Tuning a nanobody against a FAM69 protein

The target was a FAM69 protein-kinase domain-containing protein: MVAVNYVGEELWSYFNAPWEKRVDLAWQLMEIAEQLTNNDFEFALYLLDVSFDNFAVGPRDGKVIIVDAENVLVADKRLIRQNKPENWDVWYESKFDDCDKEACLSFSKEILCARVTVDHNYYAVCQNLLSRRATWRGTSGGLLHDPPSEIAKDGRLEALLDECANPKKRYGRFQAAKELREYLAQLSNNVR

The binder began as this nanobody, numbered sequentially along its chain: QVQLVESGGGLAQAGGSLRLSCAASGRDFSILNSAWFRQPPGKEREFVAAGIWIVDFTYYADSVKGRFTISRDNAKNTVYLQMNSLKPEDTAVYYCAAKLRDTRNPFDSELYWGQGTQVTVSS

All structures and binding outcomes here were computed, not measured.

The first variant changed serine 34 to arginine in the binder's CDR1, where the serine only grazed the target's Phe41. Under this substitution, predicted binding was worse. The arginine engaged Phe41 no better, the binder shifted, and its Phe57 came away from the target's Val74. Probably the long, charged side chain was hard to accommodate.

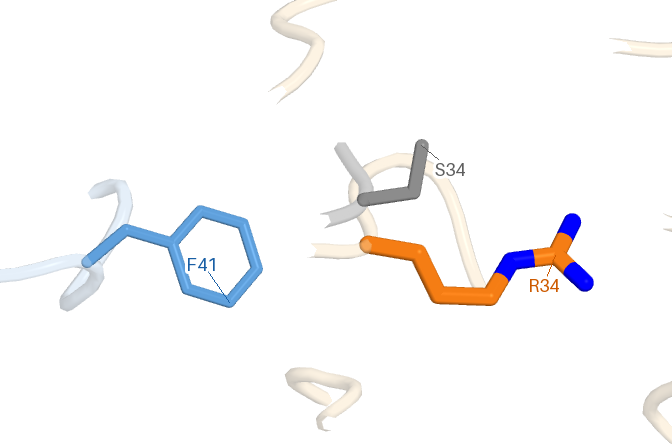
Serine 34 to arginine beside the target's Phe41, with the old side chain gray, the new one orange and target residues blue. Each close-up shows one of several predicted models, with close polar atoms joined by dashes; the text goes by what most predictions agree on, which may be fewer bonds.

Next came arginine 101 to serine in CDR3, where the arginine formed a salt bridge with the target's Glu31. This was predicted to be a setback. Serine found no lasting partner, and the binder moved, losing contacts with the target's Gln35, Asn38 and Glu182. The arginine apparently helped anchor it.

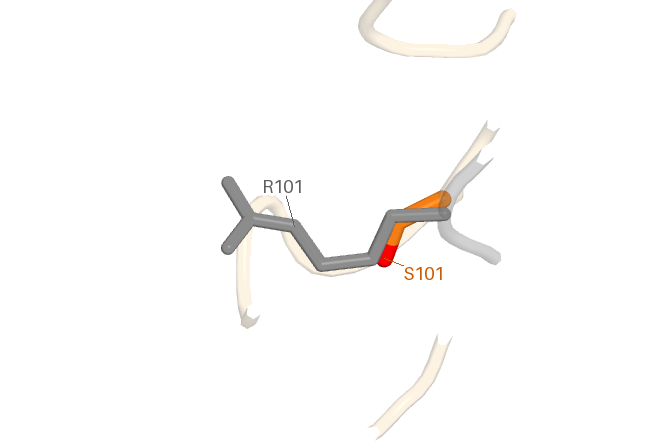
Arginine 101 to serine, with the old binder laid onto the new pose.

Another variant combined isoleucine 54 to leucine in CDR2 with lysine 99 to tyrosine, proline 106 to threonine and phenylalanine 107 to glutamate in CDR3. On the target, the isoleucine lay against Glu31, Ile32 and Gln35, while the lysine paired with Asp40 and hydrogen-bonded to the Asn38 backbone. The proline brushed Trp27, Ala185 and Asn189, and the phenylalanine covered Glu182 and Ala185.

Should these be adopted, the prediction ran, the target would be held more weakly. The binder shifted, leucine kept only Gln35, tyrosine merely skimmed Asp40 and Phe41, and threonine and glutamate held nothing. Lost packing and the broken salt bridge were both plausible causes.

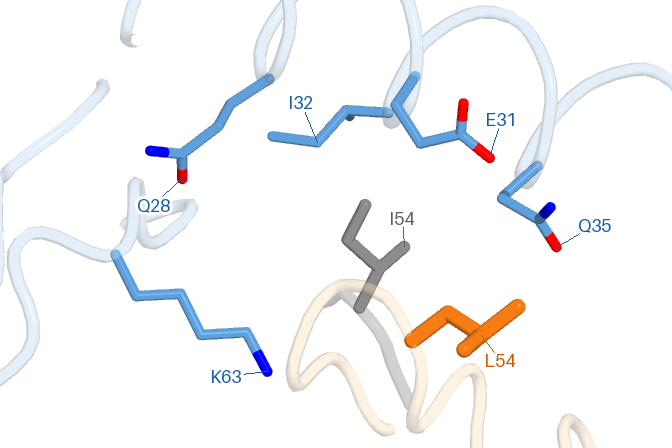
Isoleucine 54 to leucine near the target's Glu31, Ile32 and Gln35.

Still on the starting sequence came proline 106 to arginine, at that light contact with the target's Trp27, Ala185 and Asn189. So edited, the binder was expected to bind more strongly. Arg106 formed a salt bridge with the target's Asp24 and rested against Trp27 and Ala185, while the binder's Arg101 also settled onto Trp27. Reach and charge seemingly outweighed contacts lost at the target's Asn38 and Glu182. This became the parent sequence.

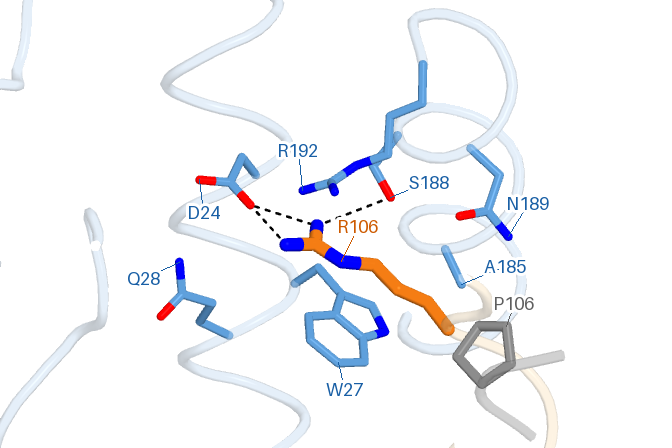
Proline 106 to arginine among the target's Asp24, Trp27 and Ala185.

The next variant carried serine 34 to alanine, phenylalanine 57 to serine, leucine 100 to isoleucine and phenylalanine 107 to valine. Ser34 grazed the target's Phe41 and Leu100 had no stable partner, whereas Phe57 covered the target's Leu45 and Val74, and Phe107 now met its Ala185 and Gln186. Modelled in complex, the variant was seemingly a weaker binder. Contacts at 34 and 100 were unchanged, but both phenylalanine replacements lost touch with the target, perhaps being too short.

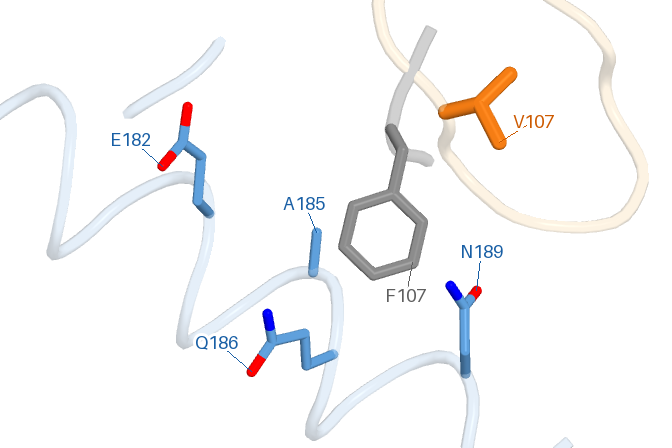
Phenylalanine 107 to valine near the target's Ala185 and Gln186.

Phenylalanine 57 to serine was then made alone, at CDR2's contact with the target's strand residues Leu45 and Val74. In the model, it rendered the binder less sticky. Serine reached neither residue, and although the binder's Tyr59 picked up Leu45, this hydrophobic patch appeared to need more cover than a small polar group offered.

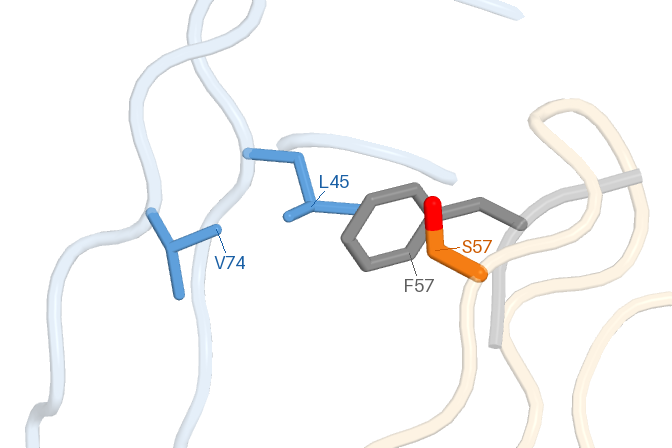
Phenylalanine 57 to serine opposite the target's Leu45 and Val74.

Serine 109 to tyrosine altered a CDR3 position with no persistent target contact. Under this substitution, predicted binding was essentially unaffected, and the parent sequence stayed. Tyrosine hydrogen-bonded to the target's Gln35, and the binder's Lys99 to Gln35 and the Asn38 backbone. Such bonds may only have repaid the cost of displacing water.

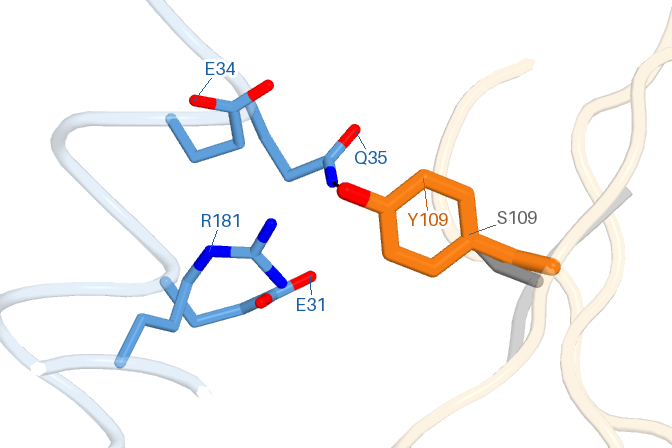
Serine 109 to tyrosine near the target's Glu34, Gln35 and Arg181.

Then came arginine 106 to methionine, where the arginine engaged the target's Asp24, Trp27 and Ala185. The calculation made this a likely setback. Methionine kept Trp27 but neither the salt bridge nor Ala185, suggesting that a long side chain was not enough without the charged tip.

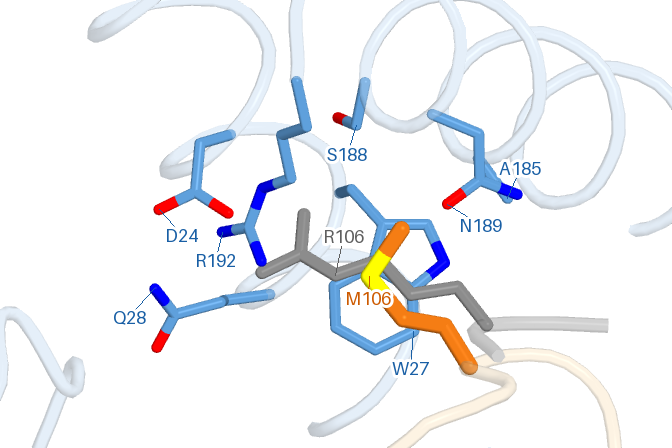
Arginine 106 to methionine among the target's Asp24, Trp27 and Ala185.

Phenylalanine 57 to tyrosine returned to the ring over the target's Leu45 and Val74. Were it adopted, the target was expected to be held about equally tightly. Tyrosine preserved both contacts, so the ring probably did the work and the hydroxyl added little. The parent sequence kept phenylalanine.

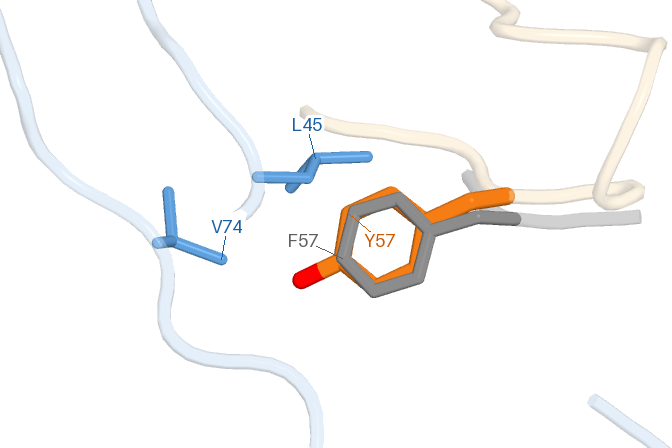
Phenylalanine 57 to tyrosine beside the target's Leu45 and Val74.

Asparagine 105 to aspartate changed a CDR3 residue that only brushed the target's Asn189. With this change, the binder was predicted to bind about as strongly. Aspartate made no lasting contact, but there had apparently been little to lose. It was not carried forward.

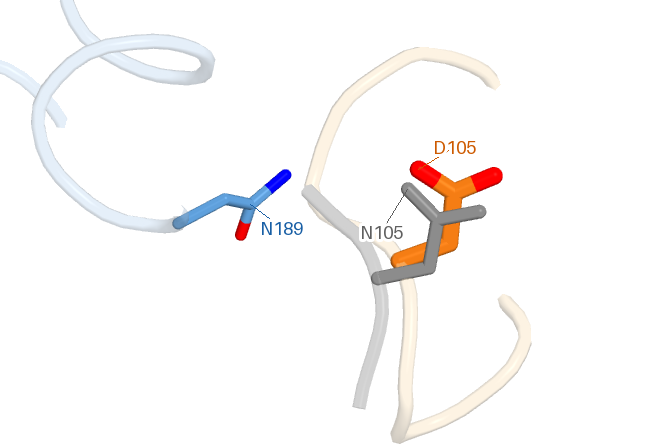
Asparagine 105 to aspartate near the target's Asn189.

Another variant joined alanine 35 to leucine in CDR1 with isoleucine 54 to glutamine, phenylalanine 57 to lysine and tyrosine 59 to isoleucine in CDR2. On the target, the alanine met Phe41, the isoleucine Glu31 and Ile32, the phenylalanine Leu45 and Val74, and the tyrosine Phe43 and Val74.

As modelled, this was a far weaker binder. Leu35 and Ile59 retained their predecessors' partners, but Gln54 kept only Ile32 and Lys57 only Leu45. The binder's Phe37 left Phe41, and its Ala50 and Ile52 left Phe43, with Ile52 meeting Phe41 instead. Added bulk and polarity may together have disturbed the hydrophobic fit.

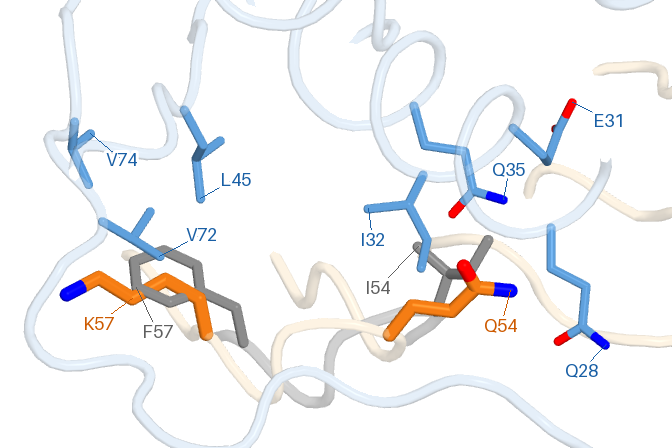
Isoleucine 54 to glutamine and phenylalanine 57 to lysine near the target's Glu31, Ile32, Leu45 and Val74.

Valine 55 to isoleucine followed in CDR2, where the valine nestled against the target's Leu36 and Ile66. This made the modelled binder stickier toward the target. Isoleucine had the same partners, so the contacts did not explain the gain, though its extra carbon may have filled the space better. This became the parent sequence.

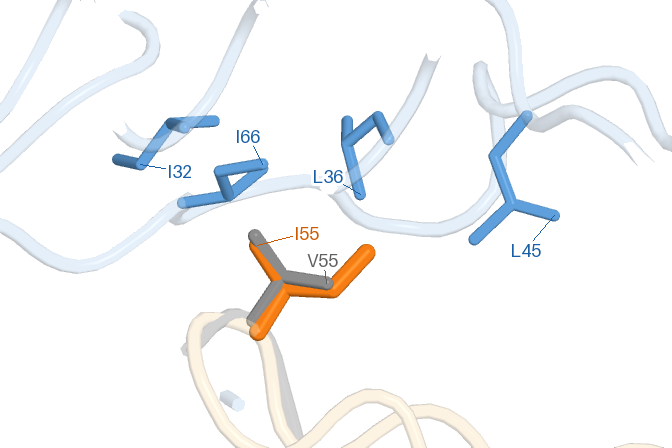
Valine 55 to isoleucine among the target's Ile32, Leu36 and Ile66.

Next was arginine 101 to aspartate. The arginine leaned on the target's Trp27 and paired with Glu31, while lying near the similarly charged Arg181. Under this substitution, computed binding was far worse. Aspartate scarcely reached Trp27, and the binder's Asn33 lost its hydrogen bond to the target's Asn39 backbone. As with serine, the salt bridge vanished, and a negative charge near Glu31 probably added repulsion.

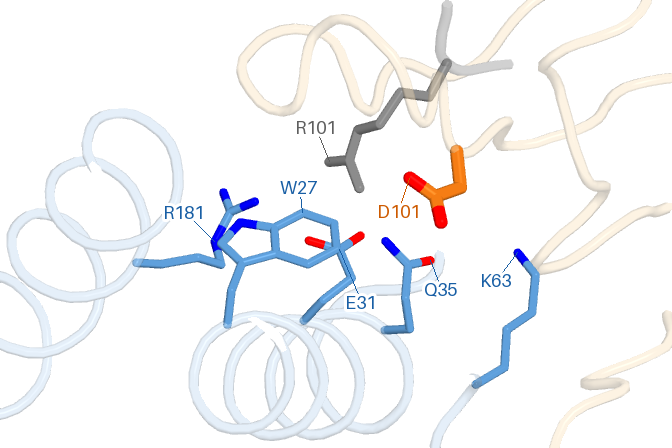
Arginine 101 to aspartate near the target's Trp27, Glu31 and Arg181.

Serine 109 to tyrosine was repeated on the newer parent sequence, where serine lightly touched the target's Gln35. The prediction was a wash, and the variant was set aside. Tyrosine now hydrogen-bonded to the target's Arg181, and Lys99 again bonded to Gln35. The switch of partner suggested that the hydroxyl had no strongly preferred site.

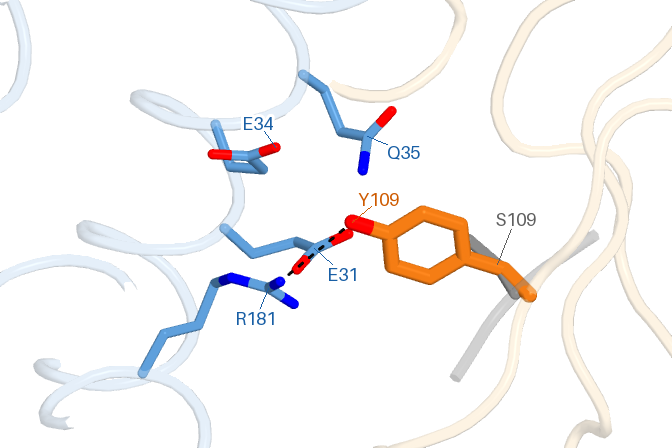
Serine 109 to tyrosine beside the target's Gln35 and Arg181.

Then phenylalanine 57 to tyrosine, arginine 104 to glycine, phenylalanine 107 to isoleucine and serine 109 to tyrosine came together. Phe57 covered the target's Leu45 and Val74, and Phe107 its Ala185 and Gln186, while Arg104 and Ser109 grazed its Arg192 and Gln35, respectively. With these adopted, the target was predicted to be held more tightly, and all were kept.

Tyr57 retained its partners, Gly104 had none, and Tyr109 hydrogen-bonded to the target's Glu34. Ile107 sat against the target's Glu182 and Ala185 and made a backbone hydrogen bond with Arg181. Arg106 gained backbone hydrogen bonds with the target's Trp27 and Arg181, and Lys99 bonded to Gln35. Since both tyrosines had been neutral alone, glycine and isoleucine may have let CDR3 settle closer, but neither was tested separately.

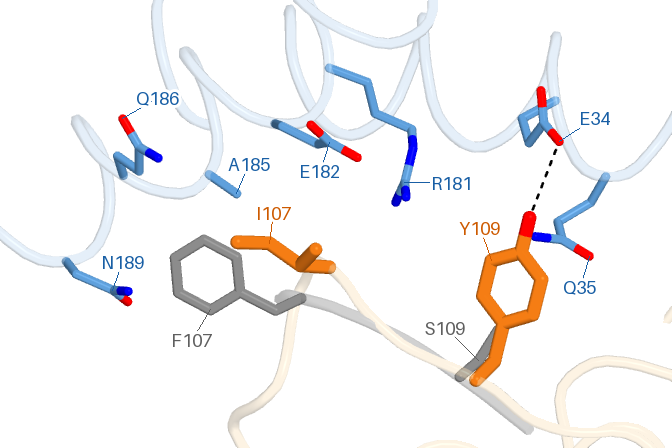
Phenylalanine 107 to isoleucine and serine 109 to tyrosine near the target's Glu34, Arg181, Glu182 and Ala185.

That variant was the best overall, predicted to bind far better than the start: QVQLVESGGGLAQAGGSLRLSCAASGRDFSILNSAWFRQPPGKEREFVAAGIWIIDYTYYADSVKGRFTISRDNAKNTVYLQMNSLKPEDTAVYYCAAKLRDTGNRIDYELYWGQGTQVTVSS

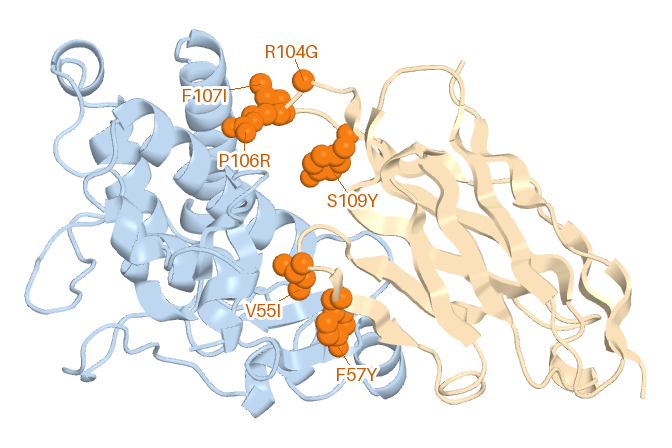
The final complex, with the target pale blue, the binder pale orange and side chains differing from the start as orange spheres.

What, then, did the predictions favor? One part was close hydrophobic cover. The binder's Ala35, Phe37 and Leu111 met the target's Phe41, while Phe47, Ala50, Ile52 and Tyr59 met its Phe43. Alongside Ile54, the predictions preferred isoleucine at 55 and an aromatic ring at 57.

The other part was positive charge in CDR3: Arg101 for the target's Glu31, Arg106 for its Asp24 and, less certainly, Lys99 for its Asp40. Position 107 seemed to suit a sizeable hydrophobic residue, though it changed only in combinations. The predictions argued against arginine at 34, serine at 57 and the loss of either anchoring arginine, above all for an acid at 101, and extra hydrogen bonds from 109 alone earned little.